Mutating a minibinder against a tail fiber protein

The starting design was a 91-residue helical minibinder, and its target was a tail fiber protein, possibly a single domain of it.

Target sequence: MADKKITALTDLGAGIAAEDLLHVIDDPSGNPVNKKISVANFFNNVPTYIALDDTVQVVDTTTEAVNVTSSISHINTSIAGGAHAGALADGTNGQIKILTMVADGGNSVVTPANANGFSTITFADVGDTATLIFTGSKWNIISSHSVTVA

Starting binder: SHHNMMMRRMLRRMIRQTERMIRKIAKQIRQTPALLARMEAEARARGGGKISPADQKAIAPTERELARLKRKLIKVADKLTRLEKMLRRVS

Here is the predicted structure of the unmutated complex.
């Protein structure tokens, strides 16, 4: 570790590589030791569950777009007071988006701006879920439960 | 049974027709927001950050069409969901 504050270091930006190094403190509550780990070895050896940010979008109006800034959106047409029809804008390649209907006051129809092999996803019942990945500049459904795909 | 086979064939035909309609409506909906955003940006450029009453009058038909398409999509998507549920019940 250099004798600099982290905020004084030059920003790596988006160009991280698998061989780049992270600093870790091994055995922090016993005999602490400074060690290095590659980015590849960190991601290939995650020692606990992975959790997404718990800040979710609540889709709770009849026309609201599903955002691309949250990993998870909760569709709540009970709060909306009726059926919902909203867009899903293009994401960044590699981006995952999870949609789940949590309360039902009417069906929700989500129309992605660019979709691979489908046009809409309809959520009709609590527990209807879709997981999408943005790749090839299109949204792709990689898993779903009970939704209607058209 | 023969009755169930004929019912399933009818439902599948209706499902395919409904899916085609959804694709057409979804295509129209995908094209409209970009147009509307451009119209609003141009109107704001003319009006120093505000949309004039004259420009709002010019934009309003496109806004109404988008709202109409969304309402139609909801109805047709609801029909598809109902048809798929009916098909699952015919066994």

All structures and binding outcomes here were estimated by computation, and none was measured.

The binder laid two helices against a surface made mostly of strands. From helix 1, Ile22 touched the target's Thr120 and Ala150, and Arg30 reached Ala113. Along helix 2, Lys70 and Ile74 covered the target's Ala83 to Ala85, Leu73 and Ala77 met Val109, and Leu80 rested on Thr148. The same helix supplied hydrogen bonds from Asp78 to the target's Asn107 and from Thr81 and Glu84 to Thr148, plus a salt bridge from Lys85 to Asp125. Every mutation below was made in the binder, with the starting design as the first lead.

1. I22G/R30V/D78S changed the residues touching the target's Thr120 and Ala150, Ala113, and Asn107, respectively. The variant's predicted grip was far looser, so the starting design remained the current lead. No reliable binding arrangement emerged. Glycine removes a side chain and can destabilize a helix, but the loss could not be assigned to one mutation.

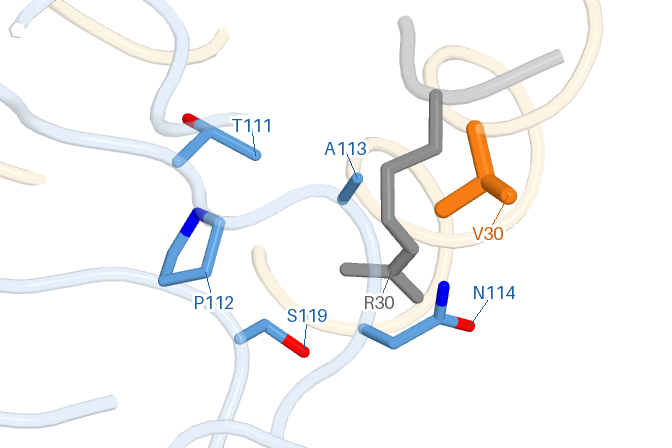
R30V laid onto the earlier design's pose, with the old side chain gray, the new one orange, and target residues including Thr111, Pro112 and Ala113 blue. Dashes in these pictures mark polar contacts in a single prediction; the description keeps to bonds found in a majority of the models.

2. T81V replaced the helix 2 threonine that hydrogen-bonded to the target's Thr148. Predicted affinity improved, and the variant became the current lead. Val81 nestled against the target's Thr122, Ala124 and Thr148, while binder Asp78 lost its packing against Asn107 but kept its hydrogen bond. Valine has a methyl where threonine has a hydroxyl, so nonpolar contact was probably worth more here than the polar bond.

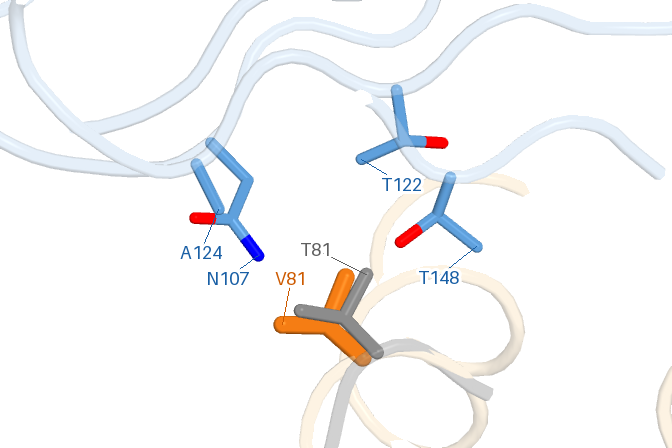
T81V with target Asn107, Thr122, Ala124 and Thr148.

3. K70V/A77N/V81A altered helix 2 where it met the target's Ala85, Val109 and the patch around Ala124. Affinity was estimated to be far below that of the current lead, which was kept. The variant could not be placed with confidence. Asparagine may have crowded Val109, and alanine may have left the patch underfilled, though these effects were not separated.

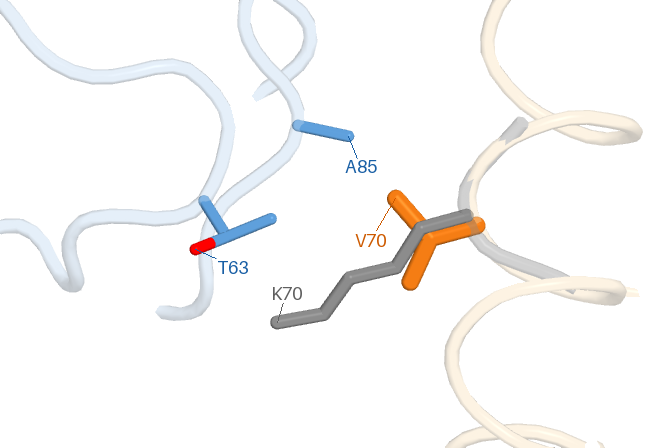
K70V laid onto the earlier design's pose, beside target Thr63 and Ala85.

4. A77D changed only the alanine facing the target's Val109. With this mutation, the complex was expected to be much less stable, and the variant was dropped. Its position on the target was uncertain. Aspartate likely forced both extra bulk and a charge into a close nonpolar contact.

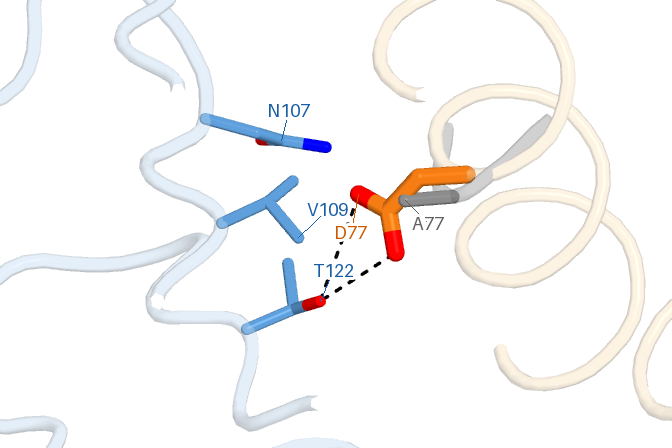
A77D with target Asn107, Val109 and Thr122.

5. R30L/D78S replaced the helix 1 arginine on the target's Ala113 and the helix 2 aspartate bonded to Asn107. The modelled grip tightened, and both mutations joined T81V in the current lead. Leu30 spread across the target's Thr111, Pro112 and Ala113, while Ser78 preserved the hydrogen bond. Broader nonpolar contact was a plausible contributor, but neither mutation was tested alone.

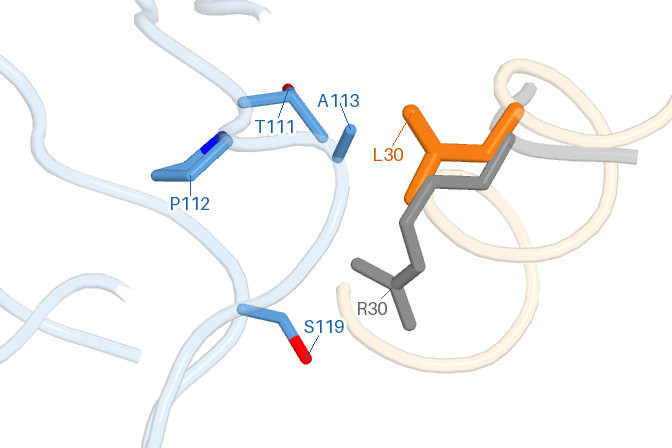
R30L with target Thr111, Pro112, Ala113 and Ser119.

6. E19K/L30R reversed a helix 1 charge that grazed the target's Val149 and Ala150, and replaced the leucine lying on Thr111 to Ala113. Computed affinity was roughly maintained, and the current lead stood. Lys19 stayed peripheral, while Arg30 touched the target's Thr111 and Ala113 but not Pro112. Arginine's long hydrocarbon stem may have stood in for leucine, or the mutations may have offset each other.

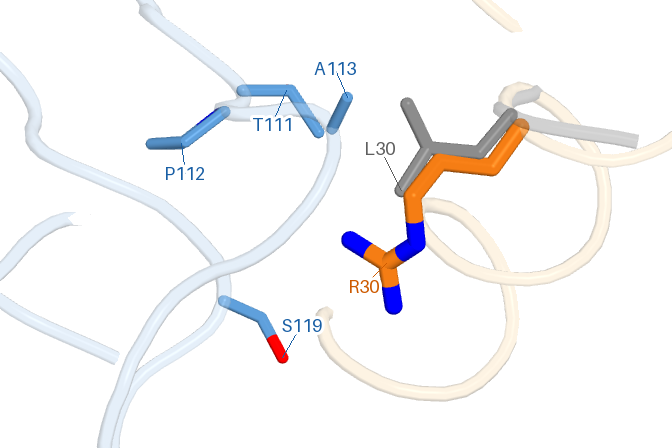
L30R with target Thr111, Pro112, Ala113 and Ser119.

7. I74F/K85H changed the isoleucine covering the target's Ala83, His84 and Ala85, and the lysine paired with Asp125. Estimated affinity fell far below the current lead's, so neither mutation was kept. Modelling gave no trustworthy complex. The phenyl ring may have fitted poorly, and histidine, shorter and mostly uncharged, would be a weak salt-bridge partner.

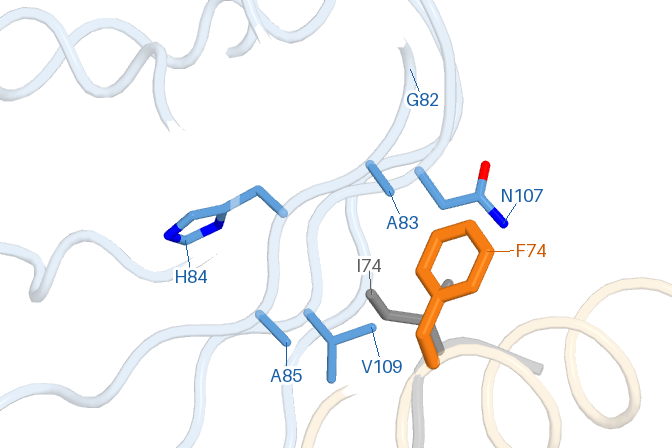
I74F with target residues including Ala83, His84 and Ala85.

8. I29V/S78D trimmed a helix 1 residue with no consistent target contact and replaced the serine bonded to the target's Asn107. The resulting complex was expected to be about as stable as before, leaving the current lead unchanged. Val29 also made no lasting contact, Asp78 both bonded to and leaned on Asn107, and binder Lys70 gained a hydrogen bond to the target's Thr63 backbone. Position 78 apparently accepted either small polar side chain.

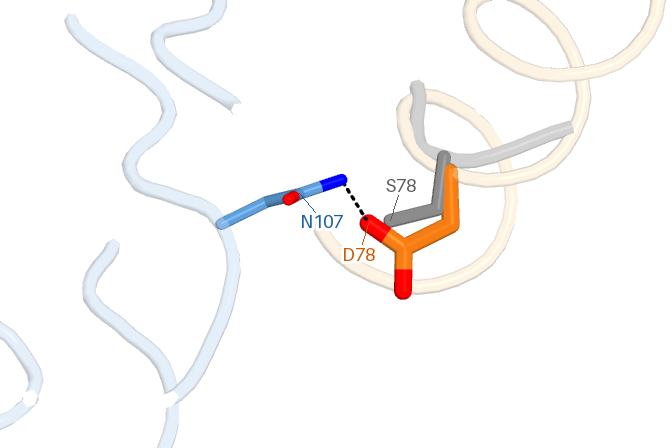
S78D with target Asn107.

9. E19W replaced the glutamate that brushed the target's last residues, Val149 and Ala150. The predicted grip was far looser, and the variant was set aside. With no dependable placement, contacts could not explain the loss. Tryptophan may simply have been too bulky for an edge that accommodated flexible, charged side chains.

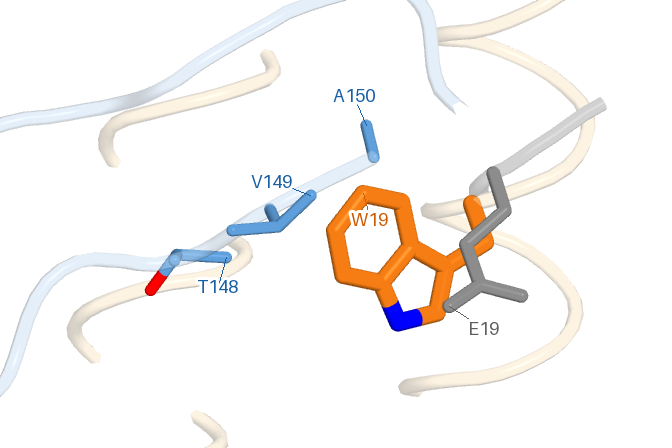
E19W with target Thr148, Val149 and Ala150.

10. A77L enlarged the alanine against the target's Val109. Predicted affinity worsened sharply, and the current lead was retained. No convincing bound structure was found. Since nonpolar leucine fared badly, as had aspartate and the variant containing asparagine, lack of room was the simplest shared explanation.

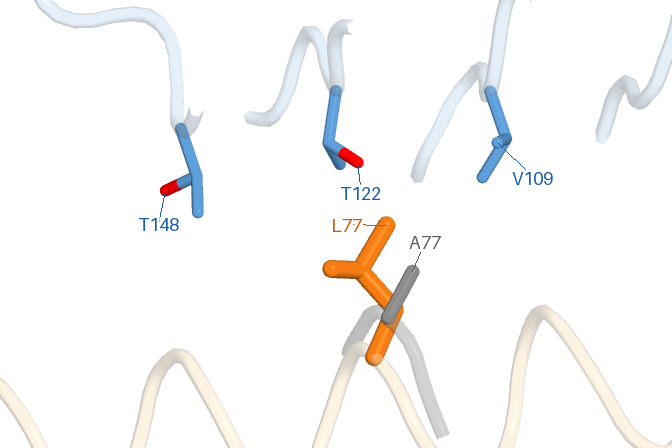
A77L with target Val109, Thr122 and Thr148.

11. E19K/I29V/P33V changed three helix 1 residues: Glu19 skimmed the target's Val149 and Ala150, while Ile29 and Pro33 had no persistent contact. Affinity was estimated to be higher than the current lead's, and all three mutations were carried forward. The new side chains engaged the target no more than the old, but binder Lys70 gained hydrogen bonds to the backbone of target Thr63 and Ala85. Removing proline may have steadied the helix, although P33V was never tested alone.

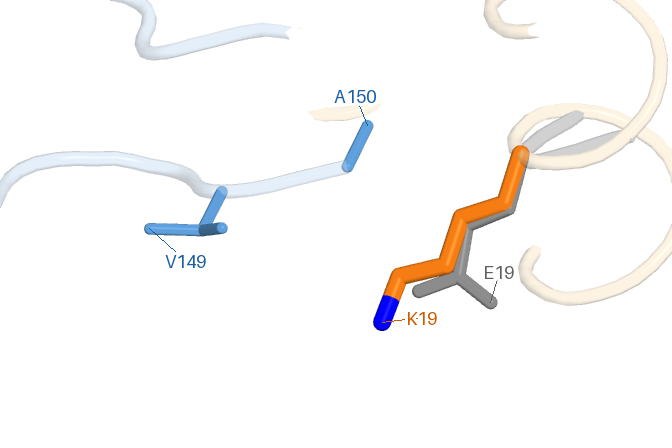
E19K with target Val149 and Ala150.

12. V81D replaced the valine seated among the target's Thr122, Ala124 and Thr148. With aspartate there, the complex was expected to be far less stable, so valine stayed. Asp81 hydrogen-bonded to Thr148 but gave up the packing. As with threonine, a hydrogen bond seemed a poor trade for nonpolar contact, and partly burying a charge probably added to the cost.

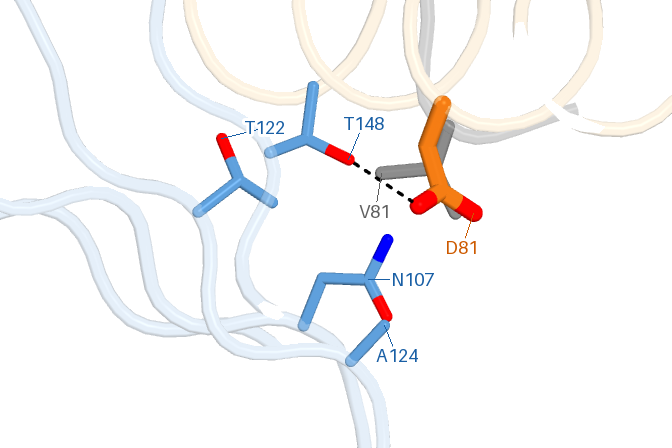
V81D with target Asn107, Thr122, Ala124 and Thr148.

13. I22V/L30V/L80P shortened the residues on the target's Thr120 and Ala150, Thr111 to Ala113, and Thr148 and Ala150, respectively. The modelled grip was about the same, and the current lead stood. Val22 kept its partners, but Val30 retained only Ala113 and Pro80 only Thr148. Binder Leu73, Ser78 and Val81 also lost their respective links to Thr120, Asn107 and Ala124. New contacts may have compensated, despite proline's tendency to distort helices: binder Lys19 bonded to the target's Val149 backbone, Arg23 touched Ala150, and Glu84 bonded to Thr148.

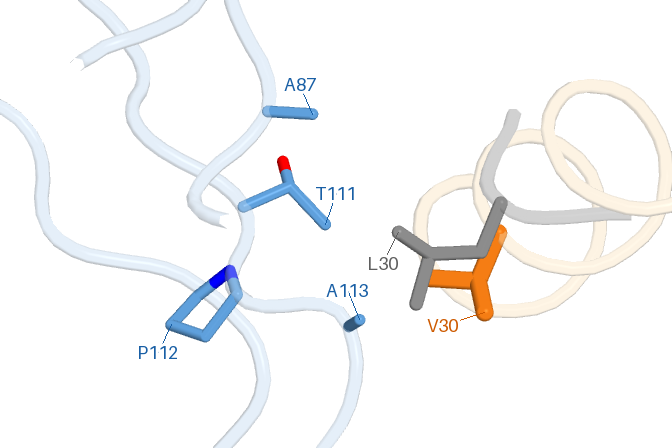
L30V with target Ala87, Thr111, Pro112 and Ala113.

14. R23Y/L80D/V81S replaced a helix 1 arginine that grazed the target's Ser119, the leucine on Thr148 and Ala150, and the valine on Thr122, Ala124 and Thr148. Computed affinity worsened greatly, and the variant was dropped. In a shifted pose, Tyr23 lay on the target's Thr111 and Ser119, Asp80 made only glancing contact, and Ser81 met Asn107 and bonded to its backbone. Binder Lys70 lost its bond to Ala85, Ile74 its contact with His84, and Lys85 its salt bridge. Turning two neighboring nonpolar residues polar may have unseated helix 2, though tyrosine could have contributed.

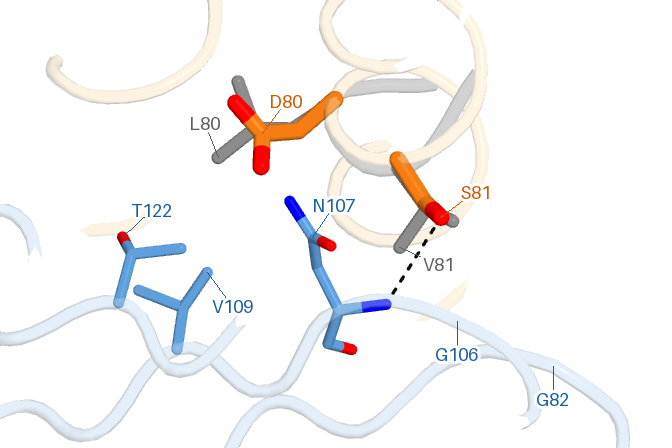
V81S and L80D, with the old binder laid onto the new pose, near target Asn107, Val109 and Thr122.

15. I22V/L73F changed the isoleucine on the target's Thr120 and Ala150 and the leucine on Val109 and Thr120. Affinity was estimated to be far lower than that of the current lead, which was kept. The binder had no well-defined placement. Because I22V had been tolerated in variant 13, albeit alongside other mutations, the rigid phenylalanine ring was the likelier cause.

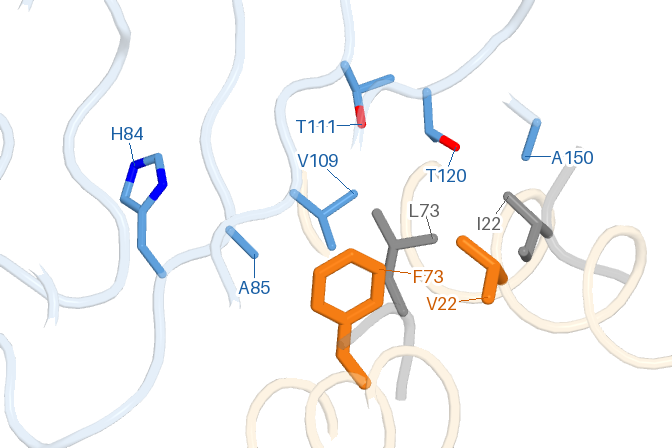
L73F and I22V with target residues including Val109, Thr120 and Ala150.

The best design overall was variant 11, carrying E19K/I29V/R30L/P33V/D78S/T81V. It was predicted to bind far better than the starting design, with a confidently modelled interface.

Final binder: SHHNMMMRRMLRRMIRQTKRMIRKIAKQVLQTVALLARMEAEARARGGGKISPADQKAIAPTERELARLKRKLIKVASKLVRLEKMLRRVS

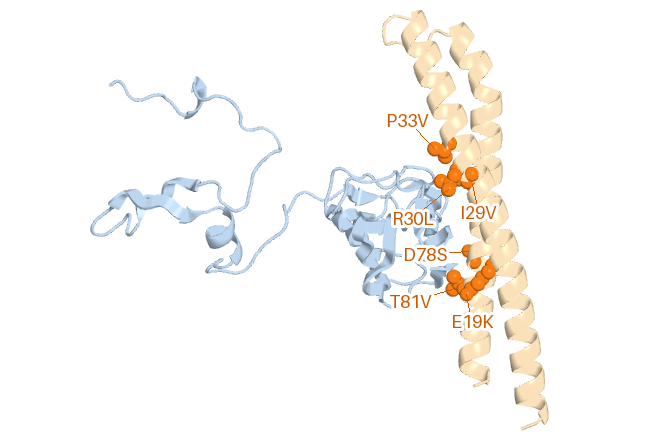
The whole final complex, with the target pale blue, the binder pale orange, and side chains that differ from the start as orange spheres.

For this target, the predictions favored closely fitted aliphatic side chains along binder helix 2: Leu73 and a small Ala77 over the target's Val109, Ile74 along Ala83 to Ala85, Leu80 on Thr148 and Ala150, and Val81 among Thr122, Ala124 and Thr148. Single mutations gave the clearest support for keeping position 77 small and position 81 nonpolar. Helix 1 added nonpolar contact through Ile22 and Leu30, with more apparent latitude.

Around that core, the favored design had binder Lys70 bonding to the target's backbone, a small polar residue at 78 for the target's Asn107, and Lys85 opposite the target's Asp125. The predictions argued against enlarging binder position 77, placing aspartate at 81 or placing tryptophan at 19. Less certainly, because the evidence came from combined mutations, they also disfavored aromatic rings at 73 or 74, glycine at 22, and polar residues at both 80 and 81.